Interviewer: What chemical problem does this site on human Toll-like receptor 5 (TLR5) pose for a nanobody?

Designer: Its helices and loops mix hydrophobic side chains with charged ones. A binder has to cover the greasy parts while offering polar partners to any charges it shields from water.

Interviewer: Here is the target sequence: YKYDAYLCFSSKDFTWVQNALLKHLDTQYSDQNRFNLCFEERDFVPGENRIANIQDAIWNSRKIVCLVSRHFLRDGWCLEAFSYAQGRCLSDLNSALIMVVVGSLSQYQLMKHQSIRGFVQKQQYLRWPEDLQDVGWFLHKLSQQI

And here is the starting nanobody: EVQLVESGGGLVQPGGSLRLSCAASGFTFSDYRMGWFRQAPGQEREFVALISWSGGSTDYSDSAKGRFTISRDNAKNTVYLQMNSLKPEDTGVYFCAAIEYIYDSSGTYDYWGQGTQVTVSS

Here is the predicted structure of the unmutated complex.
């Protein structure tokens, strides 16, 4: 694989993704970080079809991490990417898709979205912690799954 | 436009109480951690209290522990600071601050209010 993980998130969440995840995980942000990550704002090919870029990122990445916020759930591209990544996981028989719920989204609110419903029903997701003291432990746990 | 508007400050005698409020607008309040800070004249702005987006977790400075209580009402987009047993050293401008739940805690606060004056004096 070209990348350890593709990070799928809404562009409205980019500032937090940079500060919370990329600065701690991505090798291009620090040589002490562990993972070669892919994300749209840096790694997508300008001028190419956005769907083609998403599909290439999913197939060229060992893991797919979807950061499911209210912004993610309102973005048709993010939901389509989630659905496409699920198709890869079924054909690969390995769970390559990691779902991370961010914010005050209840299971009831998550269940309203067909694209993620299977993951939500099986409780097959992580929650970004409310307590700031737990962020370091969460990043360690997420790193173990990548 | 994001706005944080503090109220409830004033003049109070030592041992007295005040309740500060901060009304928030222009963002999804329930996605933000909320905090209170204070600044005395000639001093750096200092941390007082922080509350998680659901209200399930709180943190306090050593000077605030046992005397101050932070709370929030997500239905009213408001965070509160109940200040009891006030001392002259609590005098200062109290600021409401917001940090997005997905923001790394090593960083900066996203939004600040204008502040409300609290004066503890005989």
């Amino acid at each position: 694989y070209k990348y350890d993980a593709y990070l799928c998130f809404s562009s409205k969440d980019f500032t937090w993704v940079q500060n919370a995840l990329l600065k701690h995980l991505d090798t291009q942000y620090s040589d002490q970080n562990r993972f070669n990550l892919c994300f749209e704002e840096r790694d997508f090919v300008p001028g190419e079809n956005r769907i083609a870029n998403i599909q290439d990122a999913i197939w060229n990445s060992r893991k797919i991490v979807c950061l499911v916020s209210r912004h993610f759930l309102r973005d048709g591209w993010c939901l389509e990417a989630f659905s496409y990544a699920q198709g890869r996981c079924l054909s690969d028989l390995n769970s390559a898709l990691i779902m991370v719920v961010v914010g005050s989204l209840s299971q009831y609110q998550l269940m309203k979205h067909q694209s993620i419903r299977g993951f939500v029903q099986k409780q097959q997701y992580l929650r970004w912690p409310e307590d700031l003291q737990d962020v370091g432990w969460f990043l360690h746990k997420l790193s173990q799954q990548i | 436009e994001v706005q944080l508007v503090e109220s409830g400050g004033g003049l109070v005698q030592p041992g007295g109480s005040l309740r500060l409020s901060c009304a928030a607008s222009g963002f999804t309040f329930s996605d933000y951690r909320m905090g209170w800070f204070r600044q005395a004249p000639g001093q750096e702005r200092e941390f007082v209290a922080l509350i998680s987006w659901s209200g399930g977790s709180t943190d306090y400075s050593d000077s605030a522990k046992g005397r101050f209580t932070i709370s929030r009402d997500n239905a009213k987009n408001t965070v509160y600071l109940q200040m009891n047993s006030l001392k002259p050293e609590d005098t200062g401008v109290y600021f409401c601050a917001a940090i997005e739940y997905i923001y790394d805690s090593s960083g900066t606060y996203d939004y600040w209010g204008q502040g409300t004056q609290v004066t503890v004096s005989s």

Numbering runs sequentially along each chain, without an antibody scheme. How are mutations judged?

Designer: Structures and outcomes alike are inferred from computational predictions, and nothing is measured. Each round is compared with the template, the best design so far.

Interviewer: What happens with R33A in CDR1, plus A98R and I99V in CDR3?

Designer: Computed binding goes up, and this becomes the template. The starting nanobody has no reliable placement on TLR5, whereas this one does. None of the new residues keeps a target contact, so contacts don't explain the gain.

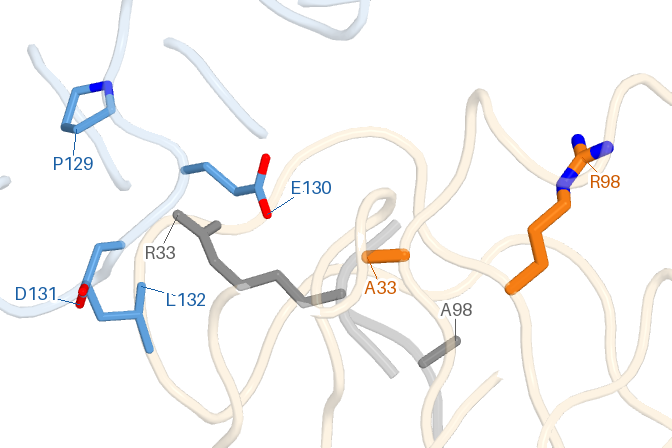
R33A and A98R near target P129, E130, D131 and L132, with old side chains gray, new ones orange and target residues blue. Only one of the repeated predictions is pictured each time, with dashes for its possible hydrogen bonds; the text goes by what most predictions agree on, which may be fewer bonds.

Interviewer: And W53N in CDR2 with Y101Q in CDR3?

Designer: That is a far poorer predicted binder, so the template stays. Binder W53 rests against target S104 and E130, and binder Y101 against target W16, S69, V102 and G103. With smaller, polar replacements, no dependable pose remains. Losing broad aromatic surfaces is a likely cause, though the two effects can't be separated.

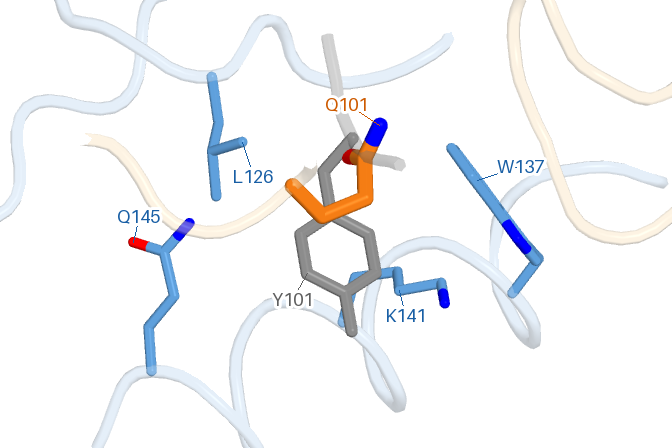
Y101Q, with the old binder overlaid on the new pose, near target L126, W137, K141 and Q145.

Interviewer: What about D31T in CDR1, with I102V and Y103M in CDR3?

Designer: They come out far behind in the prediction and are dropped. In the template, D31 forms a salt bridge with target R70 and a hydrogen bond to target S104. Binder I102 touches target L132, while binder Y103 covers target W16, N19 and A20. Removing a charge, a methyl group and a ring together leaves the placement uncertain.

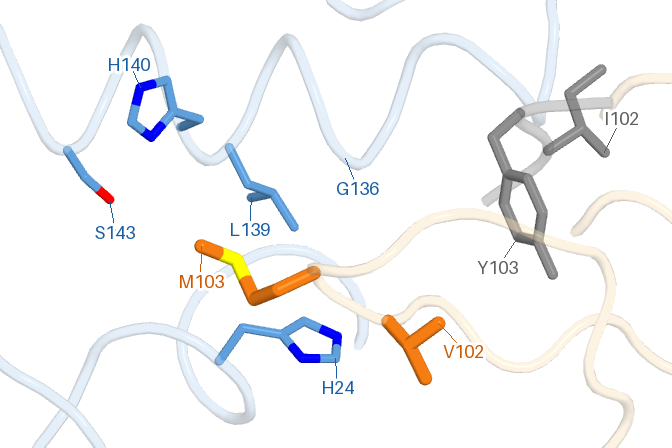
Y103M and I102V, with the old binder overlaid on the new pose, near target H24, L139 and H140.

Interviewer: How does a round of R98A, S105A and S106T, all in CDR3, fare?

Designer: Computed binding rises sharply, giving a new template. Positions 98 and 106 make no lasting contact before or after, and 105 only grazes target L132. Elsewhere, the backbone of binder S54 gains a hydrogen bond to target E130, and binder D59 leaves target L132. The benefit may be indirect, perhaps through loop shape.

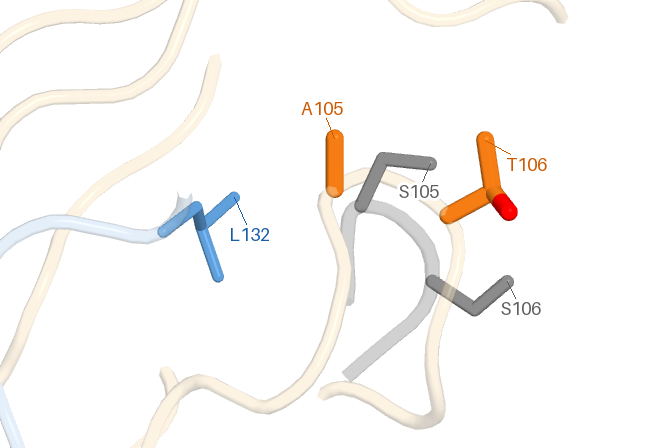
S105A and S106T beside target L132.

Interviewer: Take S30E, S57Y, E100K, Y101F and Y103E, spread across all three loops.

Designer: Together they are predicted to impair binding severely, and none is kept. Template E100 pairs with target R70 and hydrogen-bonds to target H71, so lysine would put positive charge beside positive charge. Y101F removes the hydroxyl that bonds to target D13, and Y103E swaps a packing ring for an acid. Any of these could explain why the variant finds no convincing pose.

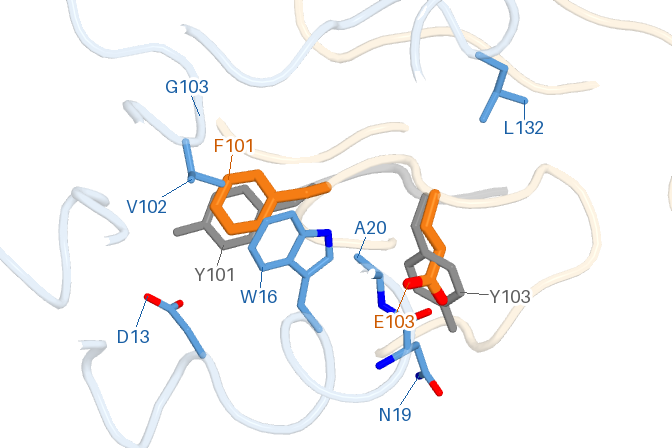
Y101F and Y103E with target D13, W16, N19, A20 and V102.

Interviewer: What do D31E, S52R, W53N, S57R and Y103N do?

Designer: Computed binding goes down steeply, so the template holds. Yet salt bridges appear: binder E31 reaches target R74 as well as R70, and both CDR2 arginines pair with target D131. Meanwhile, binder N53 loses the tryptophan's packing, N103 no longer reaches target W16, and binder S54 releases target E130. The added charge pairs apparently can't repay those losses.

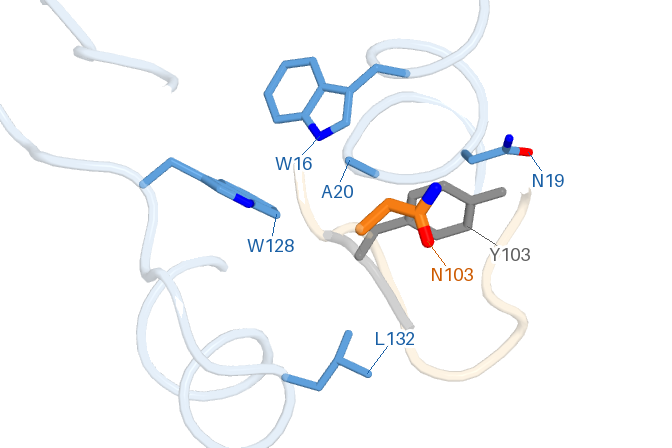
Y103N among target W16, N19, A20, W128 and L132.

Interviewer: And A33Y in CDR1, with A105R, T106E, G107Q and T108E in CDR3?

Designer: This is a better predicted binder and takes over as the template. Where alanine made no stable contact, Y33 lies against target E130 and hydrogen-bonds to its backbone. The mutated CDR3 residues hardly meet the target, so Y33 is the plausible contributor, although it isn't tested alone. Binder Y101 also trades its hydrogen bond with target D13 for one to the backbone of target R70.

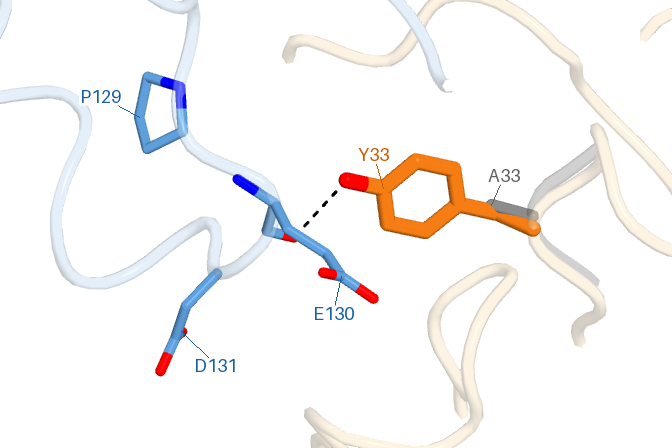
A33Y beside target P129, E130 and D131.

Interviewer: What follows from D59F in CDR2 with R105A?

Designer: Predicted binding is about the same, and the template stays. F59 gains contact with target Q133, while position 105 still just brushes target L132. Binder Y101 loses its bond to target R70, and binder Y103 comes off target W16, so gains and losses may cancel.

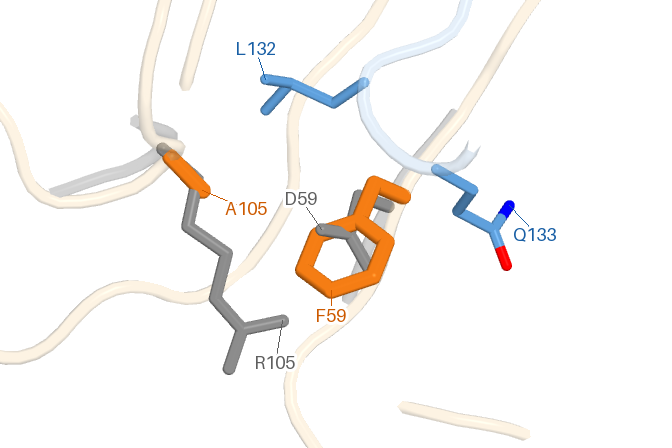
D59F and R105A with target L132 and Q133.

Interviewer: How about E108T alone?

Designer: It comes out roughly level in the prediction, so E108 remains. Neither side chain holds on to the target. Binder Y101 again loses its bond to the target R70 backbone, suggesting that this bond counts for little.

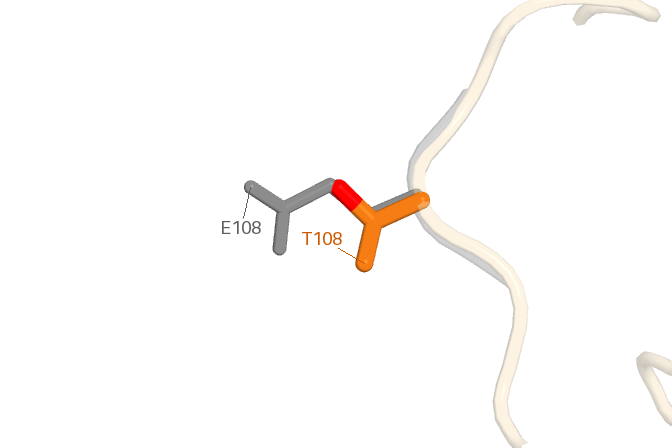
E108T, with no target residue close enough to draw.

Interviewer: And I102M together with R105A?

Designer: Computed binding hardly moves, and the pair isn't adopted. Like isoleucine, methionine sits against target L132, and its backbone hydrogen-bonds to target W16 and W128. Position 105 stays at the margin.

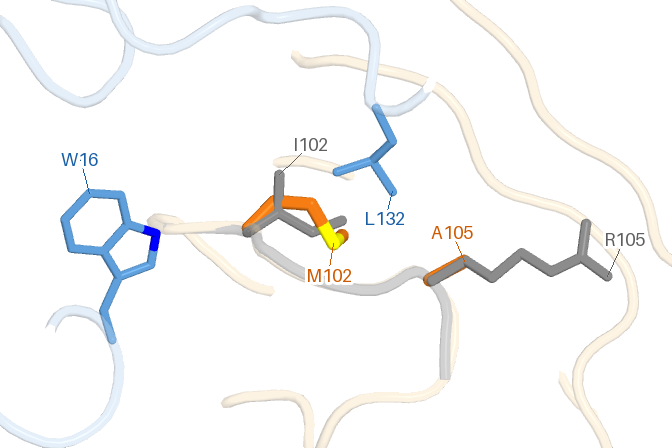
I102M and R105A near target W16 and L132.

Interviewer: What about S52R, Y101N and R105Y?

Designer: The result is a much poorer predicted binder and is set aside. R52 gains a salt bridge to target E130, but binder Y33 and S54 lose contacts there, perhaps through crowding. N101 still touches target W16 and V102 but gives up S69, R70 and G103. Fuller contact between binder Y105 and target L132 doesn't rescue the combination.

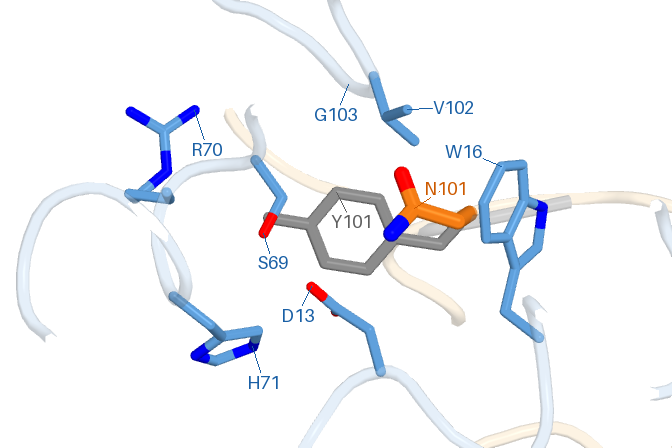
Y101N among target W16, S69, R70, V102 and G103.

Interviewer: What does I102M do by itself?

Designer: It comes out slightly ahead in the prediction and enters the template. The backbone bonds and the contact with target L132 are unchanged, so they offer no explanation. Flexible methionine may fit a little more comfortably, but the edge is small and wasn't evident alongside R105A.

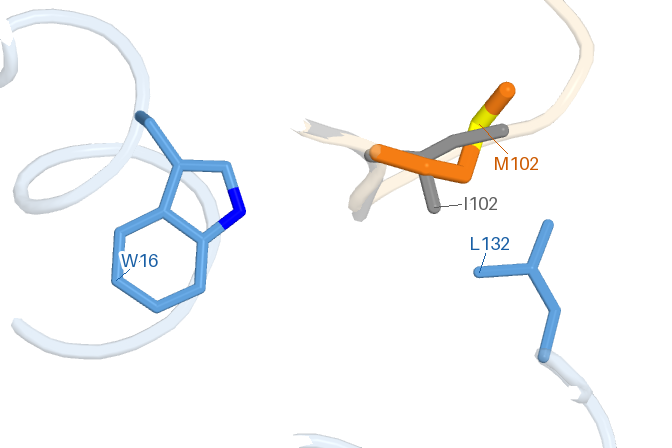
I102M beside target W16 and L132.

Interviewer: And S57K in CDR2?

Designer: Predicted binding is essentially unchanged, so serine stays. Lysine lies along target E130 and D131, but loses serine's hydrogen bond to D131 and forms no salt bridge. Merely placing a positive charge near acids doesn't guarantee a gain.

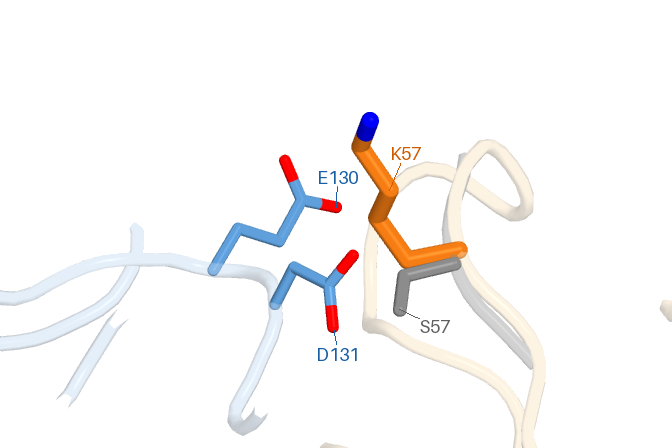
S57K with target E130 and D131.

Interviewer: How do S57H, Y101S and M102W fare?

Designer: Computed binding falls a long way, and the template stands. H57 keeps a hydrogen bond to target D131. Binder S101, however, retains only target W16 among the tyrosine's partners, and W102 loses the backbone bond to that same residue. The missing ring, the added bulk next door, or both may be responsible.

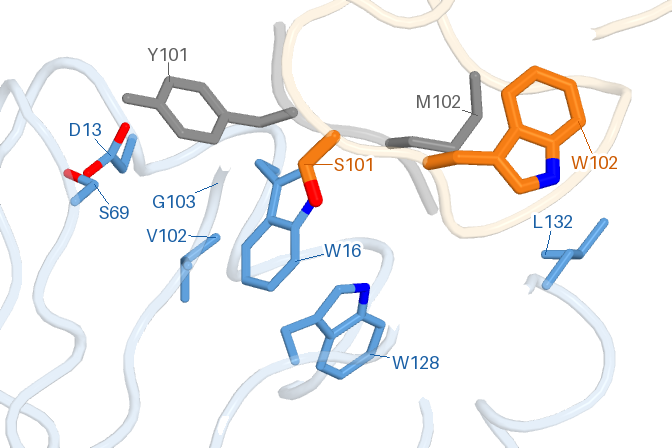
Y101S and M102W among target W16, S69, V102, G103, W128 and L132.

Interviewer: Which design is best overall?

Designer: The template carrying R33Y, I99V, I102M, S105R, S106E, G107Q and T108E relative to the start. It is a far better predicted binder than the original, with a confidently modelled interface.

Its sequence is: EVQLVESGGGLVQPGGSLRLSCAASGFTFSDYYMGWFRQAPGQEREFVALISWSGGSTDYSDSAKGRFTISRDNAKNTVYLQMNSLKPEDTGVYFCAAVEYMYDREQEYDYWGQGTQVTVSS

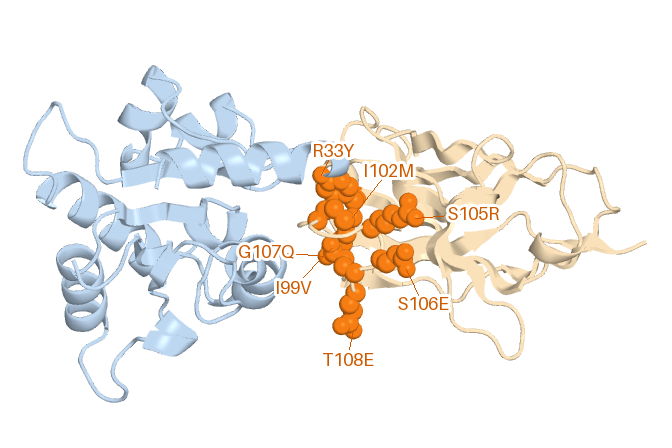
The whole final complex, with the target pale blue, the binder pale orange and side chains that differ from the start as orange spheres.

Interviewer: So what does this target want from a binder?

Designer: The predictions favor tyrosines at binder 101 and 103, whose rings cover target W16 and its surroundings. Between them, methionine or isoleucine meets target L132 while the backbone bonds to target W16 and W128. Acids at binder 31 and 100 complement target R70. Around target E130 and D131, the preference is for neutral partners: small hydrogen-bonding serines at binder 52, 54 and 57, with aromatic Y33 and W53. Binder positions 105 and 108 are more forgiving.

The predictions discourage arginine at 52, charge reversal at 100, and replacing W53, Y101 or Y103. Those changes only occur alongside others, so individual blame is an inference, but every design carrying one falls far behind in computed binding.